# Fitting a minibinder to a Bacteroidota methyltransferase domain

A protein surface that mixes charged groups, nonpolar side chains and exposed backbone poses a chemical problem: a binder must cover the nonpolar parts while replacing the hydrogen bonds that the polar parts give up with water. Here the surface belonged to a methyltransferase small domain-containing protein from Bacteroidota, and the binder was a 76-residue miniprotein. All structures and binding effects below were computed, and none was measured.

Target sequence: MKPFEFKYFTLHQSPLVMKVSTDSILLGSWAKTGSAKTILDIGTGTGILALLLASKSNAKIDALDISKAAIQTAESNFKNNIWASNMRVFNSSLQHFSSQEKYDIIISNPPYFEEAILSPKQEKSMARNQAGLSFKELIRYTALLLQKSGSAYFCFPSKSEESITQYAEKSALFLKKKMYVRSFQNQAPYLVLAELGFVEYETQTEHLVIYTSEKKYTAEFIELTKESYGVRF

Starting binder: MSRYNAWLQVFEDDDGEPIFLVQQNDNETGEKKSFPLNEFGLTEEQAVELAERVQEAYERGETDVEEVFERALKEV

The two are predicted to dock like this:
């Protein structure tokens, strides 16, 4: 499988691990690491979000995935980079993950799927094995692991925003910032990038259009992602 | 980047039997879907090959999901 080239690292992929997506690149590019000392990447997959944050931070990064294939892929990708000494992998579900300290930043683009019809047995097995980690569970455990002054960064389909906001509030998490992402100017947004925290502010709302009418990247998309994509511009 | 990405997720049911799901992202709409493979009686090797063939078709620019899956299933 052909590796994916980023400005500061090369990412190897696997047929058993979620592929690199524009969503993860947008989320990792948009997230601000600031003075964060500790970062948790939930559902790390190839390690893409962890590596994007490592390239702009001195923080220690823990990367979590229930899939052994993902952990092997992420660990291999981490070892090939100068940040390797600050990066750790954990083969665990979020529900069973135990940490002695809380995190300044939590970031995730986990697989979350609108299902085709599954049998009750398949649905039960997916839930037991965390194969379809719900946003409700993601947010609940994030609130337990996040520092009081910390930020959680998630992306999700625009149609899920209302339910995700309700889940967050049940765990005392509030949207500090959000970015609505559109493929083209005259389309509804398909994706939301969200920053959550424990202090309730008036939510700062941003907008991004990926493509011009000529189907080229907009200046705004390039500016946001240039430190990630580098070689693609 | 292709319109769709696909990969295989493997886990076990309560009886220890493998469950194979082809997970799929629609990079244009953000929609994510799971396609269970249980009814086709595939080995893990066949399920991996099916997911690879589906992804290769998407990388070639194909977007007819039903046709891509039907063809990949026949070839494994």
């Amino acid at each position: 499988m052909k590796p994916f080239e980023f400005k500061y690292f090369t990412l190897h992929q696997s047929p058993l691990v979620m592929k690199v997506s524009t969503d993860s690149i947008l989320l990792g590019s948009w997230a601000k690491t600031g003075s964060a000392k500790t970062i948790l990447d939930i559902g790390t997959g190839t390690g893409i979000l962890a590596l994007l944050l490592a390239s702009k931070s001195n923080a220690k990064i823990d990367a979590l995935d229930i899939s052994k294939a993902a952990i092997q892929t992420a660990e291999s990708n981490f070892k090939n980079n100068i940040w390797a000494s600050n990066m750790r992998v954990f083969n665990s579900s979020l529900q069973h993950f135990s940490s002695q300290e809380k995190y300044d930043i939590i970031i995730s683009n986990p697989p979350y799927f609108e299902e085709a019809i599954l049998s009750p047995k398949q649905e039960k097995s997916m839930a037991r094995n965390q194969a379809g980690l719900s946003f409700k569970e993601l947010i609940r455990y994030t609130a337990l692991l996040l520092q009081k002054s910390g930020s959680a960064y998630f992306c999700f389909p625009s149609k899920s925003e209302e339910s995700i906001t309700q889940y967050a509030e049940k765990s005392a998490l509030f949207l500090k910032k959000k970015m609505y992402v559109r493929s083209f100017q005259n389309q509804a947004p398909y994706l939301v990038l969200a920053e959550l925290g424990f202090v309730e502010y008036e939510t700062q709302t941003e907008h991004l259009v990926i493509y011009t009418s000529e189907k080229k990247y907009t200046a705004e998309f390039i500016e946001l992602t240039k430190e990630s994509y580098g070689v693609r511009f | 980047m292709s319109r769709y990405n696909a990969w295989l997720q493997v886990f076990e049911d309560d009886d220890g039997e493998p469950i194979f799901l082809v997970q799929q992202n629609d990079n244009e709409t953000g929609e994510k879907k799971s396609f269970p493979l249980n009814e086709f009686g595939l080995t893990e090797e066949q399920a991996v090959e099916l997911a690879e063939r589906v992804q290769e078709a998407y990388e070639r620019g194909e977007t007819d999901v039903e046709e891509v899956f039907e063809r990949a299933l026949k070839e494994v």

Each variant was compared with the parent, the most favorable design up to that point, and its changes were kept only if it became the new parent. The starting binder could not be placed on the target with confidence.

## The binder's first and third strands

The predicted grip of the K33R variant on the target neither tightened nor loosened. This third-strand change preserved the positive charge, and the binder still had no reliable placement.

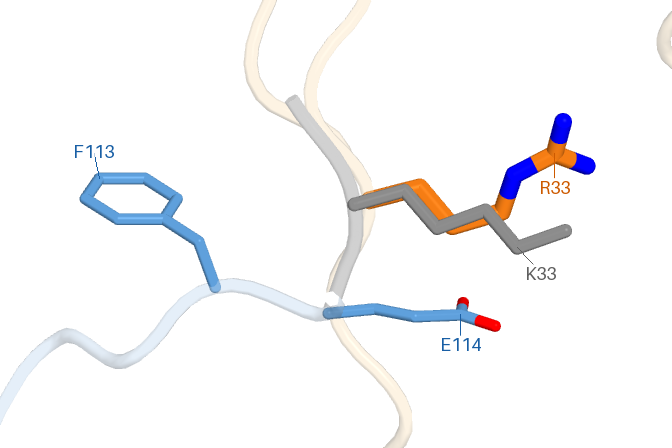
K33R is shown near target F113 and E114, with the old side chain gray, the new one orange and target residues blue. The close-ups each come from a single predicted structure, whose polar contacts are dashed; the description keeps to bonds found in a majority of the models.

With D13K, predicted binding went down. The change reversed a charge in the first strand, but neither design docked convincingly, so no particular contact could be blamed.

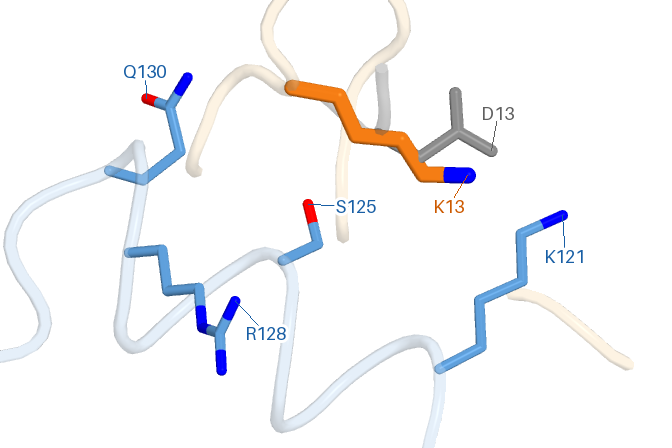
D13K is shown with target K121, S125, R128 and Q130.

For the W7R variant, modelled binding also deteriorated. A large aromatic ring in the first strand gave way to a flexible cation, again with no trustworthy complex to explain the loss.

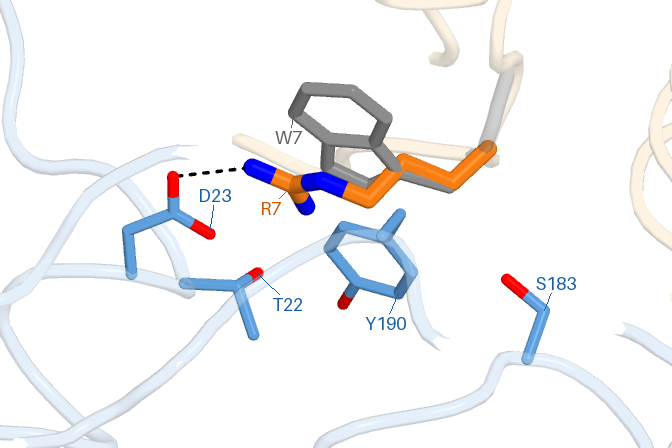
W7R is shown with target T22, D23, S183 and Y190, the old binder being laid onto the new pose.

The model suggested that K32R enhanced recognition of the target, and this variant became the parent. A well-defined complex now appeared. The third-strand arginine formed a salt bridge with target D23 and hydrogen bonds to target N109, Y112 and the backbone of P110. It also lay against target Y112 and F113, while its main chain bonded to that of target E114. Since lysine carries the same charge, the gain probably came from arginine's flat guanidinium group, which can both stack on rings and donate several hydrogen bonds.

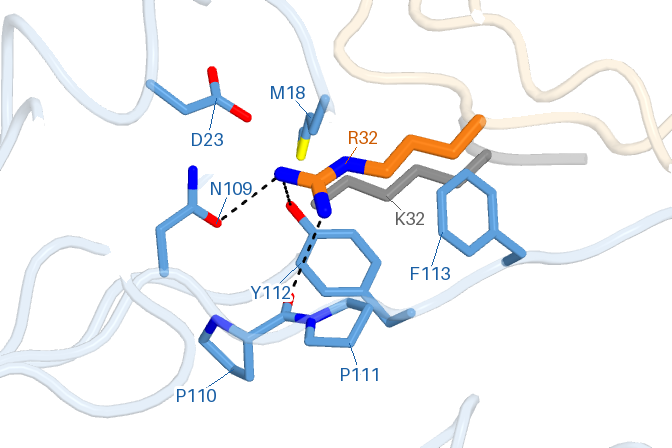
K32R is shown with target M18, D23, N109, P110, P111, Y112 and F113.

## The central strand and nearby loops

The predicted grip of the F11W, D15S, L21R variant loosened sharply, and the defined binding mode vanished. In the parent, first-strand F11 had rested on target S125, M126 and N129, second-strand L21 on target M126, and loop residue D15 had paired with target K121. Crowding, a charge beside methionine or the missing ion pair could each have contributed.

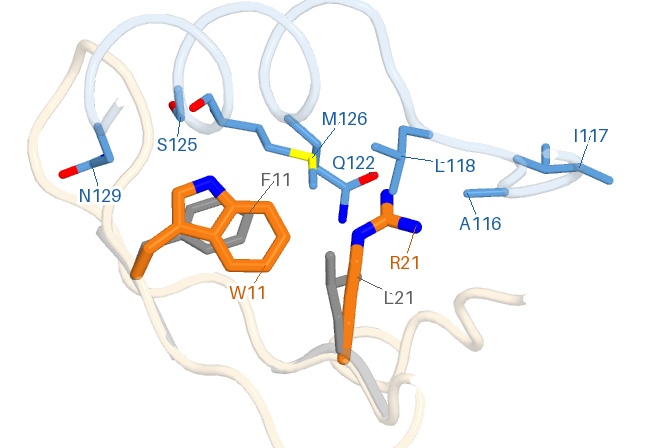
F11W and L21R are shown with target A116, I117, L118, Q122, S125, M126 and N129, the variant being laid onto the earlier design's pose.

With N27Q, predicted binding rose greatly, giving a new parent. The loop asparagine had only grazed target V20, S21, T22 and Y190, whereas glutamine hydrogen-bonded to both the side chain and backbone of target T22. One extra methylene apparently brought the amide within reach, outweighing a lost backbone bond between binder A6 and target K19.

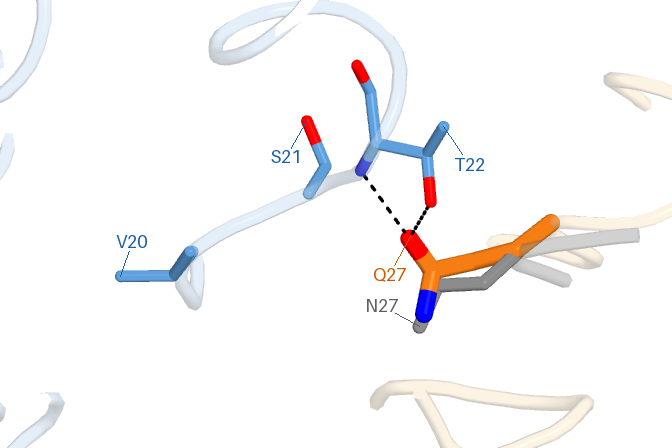
N27Q is shown with target V20, S21 and T22.

For the I19L, N25D, E28K variant, computed binding deteriorated severely and the docking became uncertain. In the parent's second strand, I19 had leaned on target Q122 and N25 had brushed target M18 and S21. Loop residue E28 had covered target F184 and bonded through its backbone to target S183. The two charge alterations were plausible causes, but neither was tested alone.

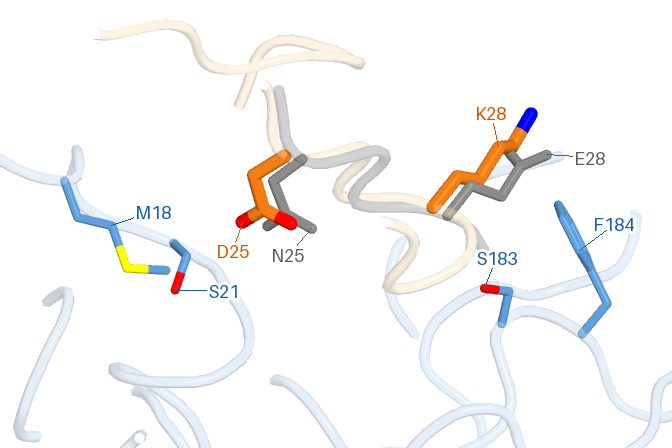
E28K and N25D are shown with target M18, S21, S183 and F184.

The model suggested that K33Y strongly hindered recognition. The lysine had made no lasting contact with the target, yet tyrosine left the binder without a dependable position. The contacts did not explain this.

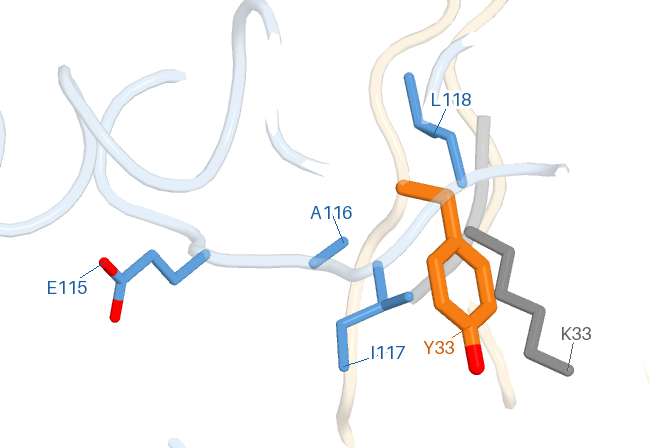
K33Y is shown with target E115, A116, I117 and L118.

## The helix and the rim of the interface

The predicted grip of the E28F, V48I, Q55W variant tightened, and all three changes were carried forward. F28 kept the backbone bond to target S183 and the contact with F184, and added target Y211. In the first helix, I48 extended valine's contact with target P15 to L16, while W55 covered target M1 as well as the K19 that glutamine had touched. Binder A6 regained its bond to target K19 and binder E52 formed a salt bridge with that lysine, although binder I19 left target Q122. Broader nonpolar contact probably helped, but no single change could take the credit.

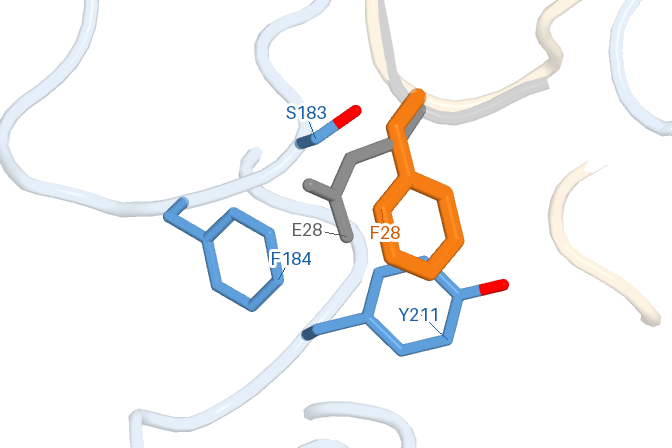
E28F is shown with target S183, F184 and Y211.

With V10I, predicted binding stayed put. The larger first-strand residue turned a glancing contact with target L16 into a firm one, and small gains and a loss occurred elsewhere, but this earned no advantage and valine was retained.

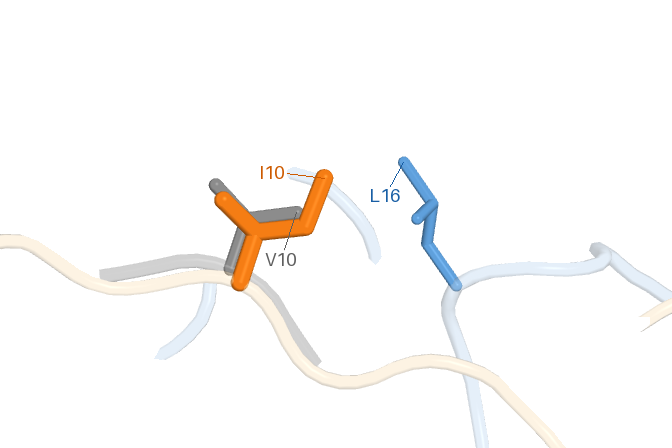
V10I is shown with target L16.

For the M1D, I48V variant, modelled binding fell steeply and no reliable complex remained. The binder's terminal methionine had nestled against target F4, V20 and S21, with a backbone bond to target Y217, and I48 had covered target P15 and L16. Earlier parents had docked with V48, so the charge introduced near target F4 was the likelier cause, though it was not isolated.

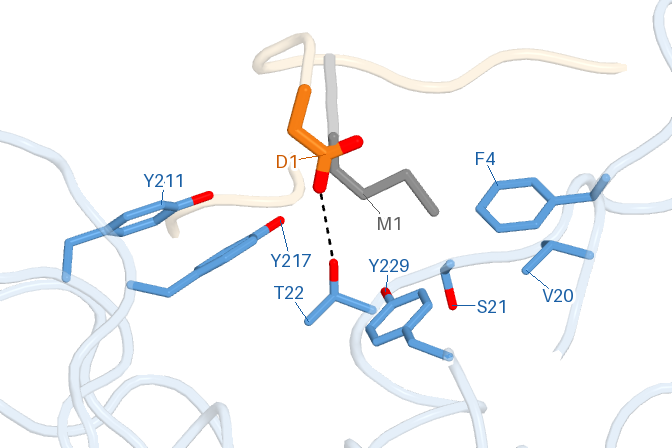
Binder M1D is shown with target F4, V20, S21, T22, Y211, Y217 and Y229.

The model suggested that N25D with K33L greatly hindered recognition. Position 25 merely shifted its faint contact from target S21 to M18, and position 33 stayed clear of the target. Binder N5 traded close contact with target K19 for a bond to its backbone. These small differences did not account for so large a loss.

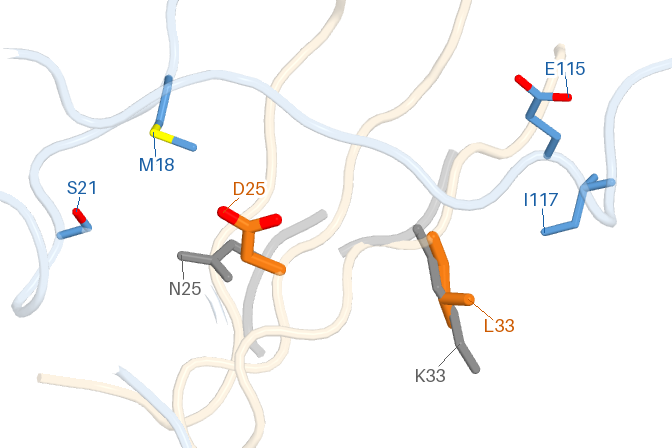
K33L and N25D are shown with target M18, S21, E115 and I117.

## The face of the sheet

The predicted grip of the L21D variant loosened. Leucine had rested on target M126, whereas aspartate turned to target Q122 and hydrogen-bonded to it. Binder E12 and D13 gained backbone bonds to the target, but binder E52 lost its salt bridge with target K19. The new polar contacts perhaps failed to repay the cost of stripping water from a carboxylate and uncovering the methionine.

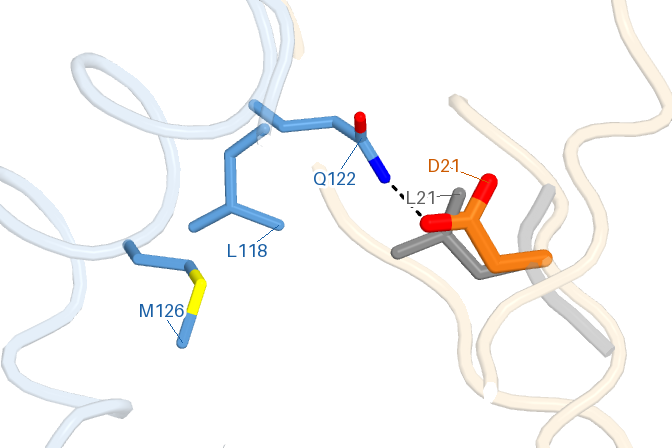
L21D is shown with target L118, Q122 and M126.

With R32Y, predicted binding was about the same, and arginine stayed. Tyrosine gave up the salt bridge to target D23 and the hydrogen bonds to N109 and P110, but lay against target M18, P111, Y112 and F113. A flat side chain with broad contact could apparently substitute for the ion pair.

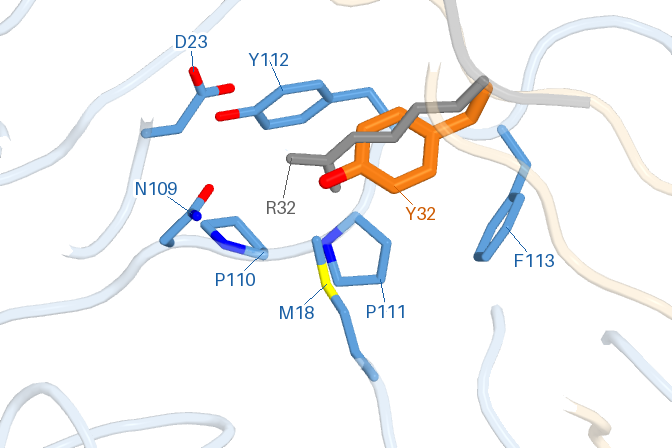
R32Y is shown with target M18, D23, N109, P110, P111, Y112 and F113.

For the F11L, N25Y variant, predicted binding improved, making it the parent. L11 kept contact with target M126 and N129 but released S125, to which the backbone of binder E12 now bonded. Where N25 had scarcely reached target S21, Y25 lay against target M18 and D23 and hydrogen-bonded to the latter. Binder N5 also gained contacts with target M18 and K19, while W55 left target M1. Tyrosine's ring and hydroxyl seemed well matched to a methionine beside an acid, although either change might have driven the gain.

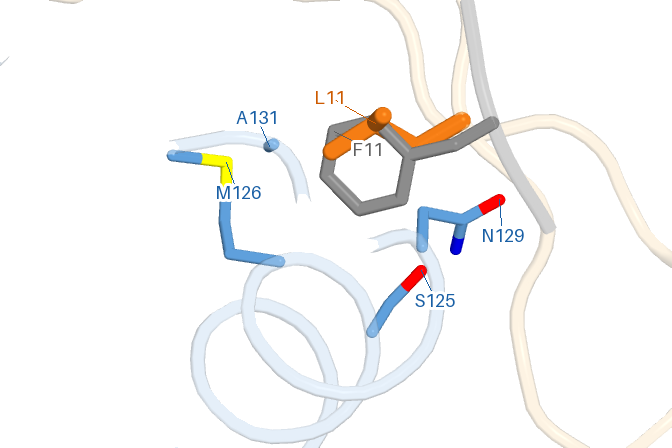
F11L is shown with target S125, M126, N129 and A131.

The model suggested that E12A with R32E hindered recognition. First-strand E12 had bonded through its backbone to target S125, R128 and N129, and alanine kept only the first two. In this parent, R32 touched target Y112 and bonded to its backbone. Glutamate did likewise and added a bond to the backbone of target F113. A negative charge near target D23 may have been costly, but the two changes were not separated.

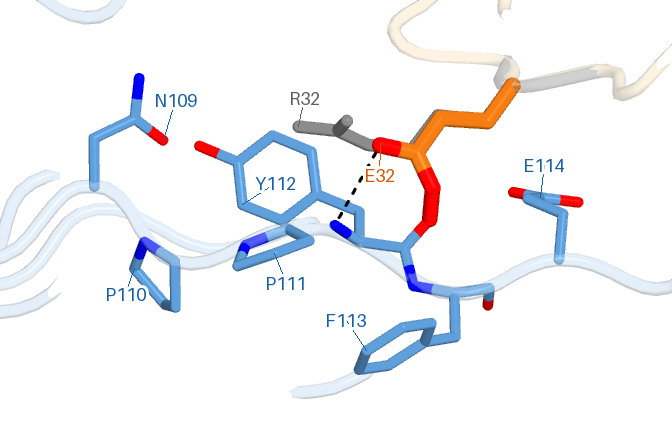
R32E is shown with target N109, P110, P111, Y112, F113 and E114.

The predicted grip of the E12N, I19L variant was essentially unchanged, and it was not adopted. L19 met target Q122 as isoleucine had, and binder P36 gained contact with target L118. Like alanine, N12 lost the bond to target N129, which suggested that this bond was dispensable and that R32E had caused the preceding decline.

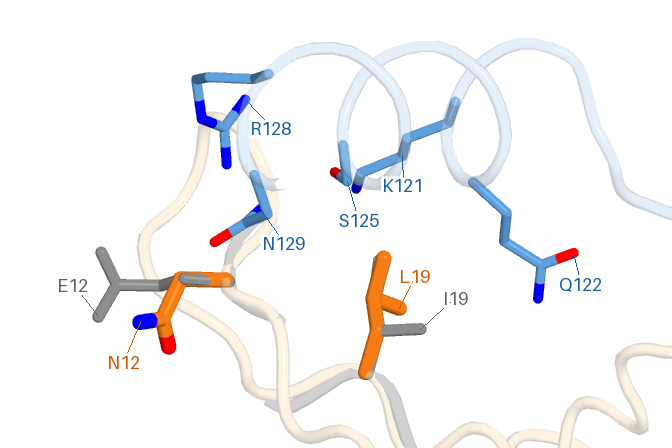
E12N and I19L are shown with target K121, Q122, S125, R128 and N129.

With E12P, L21Q and F28H, predicted binding went down. Proline, which lacks a backbone NH, lost the bond to target R128 but kept those to S125 and N129 and pressed against N129. Q21 only skimmed target L118 and M126, as leucine did in this parent. H28 held target S183 and F184 but lost Y211. Either lost contact might have mattered.

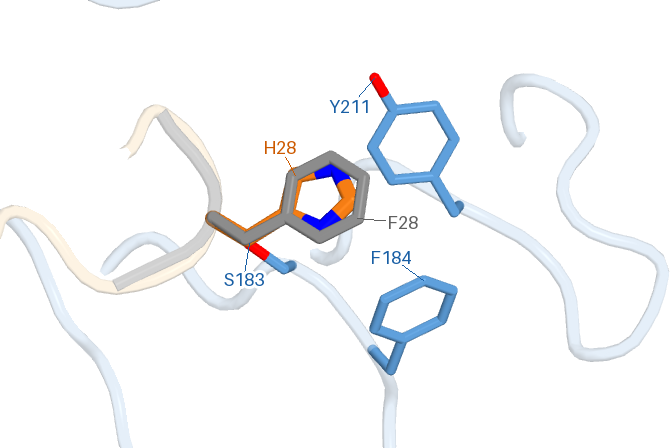
F28H is shown with target S183, F184 and Y211.

## What the target asks of a binder

The best design was the F11L, N25Y variant, which also carried N27Q, E28F, K32R, V48I and Q55W. It had a confidently modelled interface and far better predicted binding than the starting binder.

Final binder: MSRYNAWLQVLEDDDGEPIFLVQQYDQFTGERKSFPLNEFGLTEEQAIELAERVWEAYERGETDVEEVFERALKEV

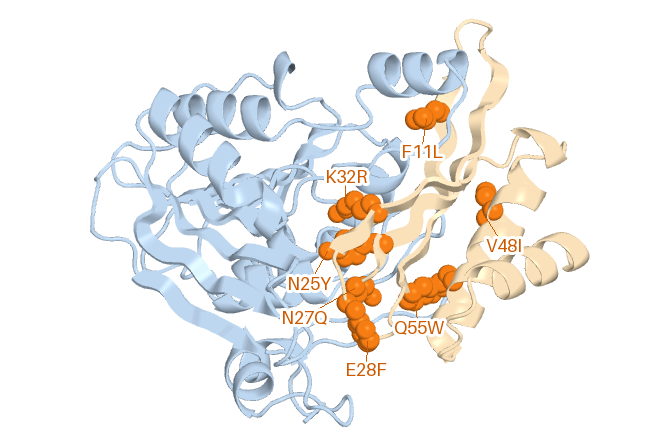
The final complex is shown with the target pale blue, the binder pale orange and the side chains that differ from the start as orange spheres.

The predictions favored glutamine at binder position 27, long enough to hydrogen-bond to target T22, and a flat side chain, arginine or tyrosine, at position 32 against target Y112. These preferences rested on single changes. Combined changes supported tyrosine at 25 beside target M18 and D23, phenylalanine at 28 against target F184 and Y211, leucine at 11 on target M126, isoleucine at 48 on target P15 and L16, and tryptophan at 55 along target K19.

The binder's first strand supplied the framework, with N5, A6 and L8 hydrogen-bonding to the target's P15 to V20 segment and the backbone of E12 engaging the helix around target S125. Binder acids D13, D14 and E52 paired with target K121, K124, R128 and K19, and binder M1 rested on target F4.

The predictions disfavored positive charge at binder positions 7 and 13, aspartate at 21 and tyrosine at 33. Less certainly, they argued against acids at 1, 25 and 32, the last two lying near target D23. Added contacts alone did not guarantee better predicted binding, and even a position that never steadily touched the target was not free to vary.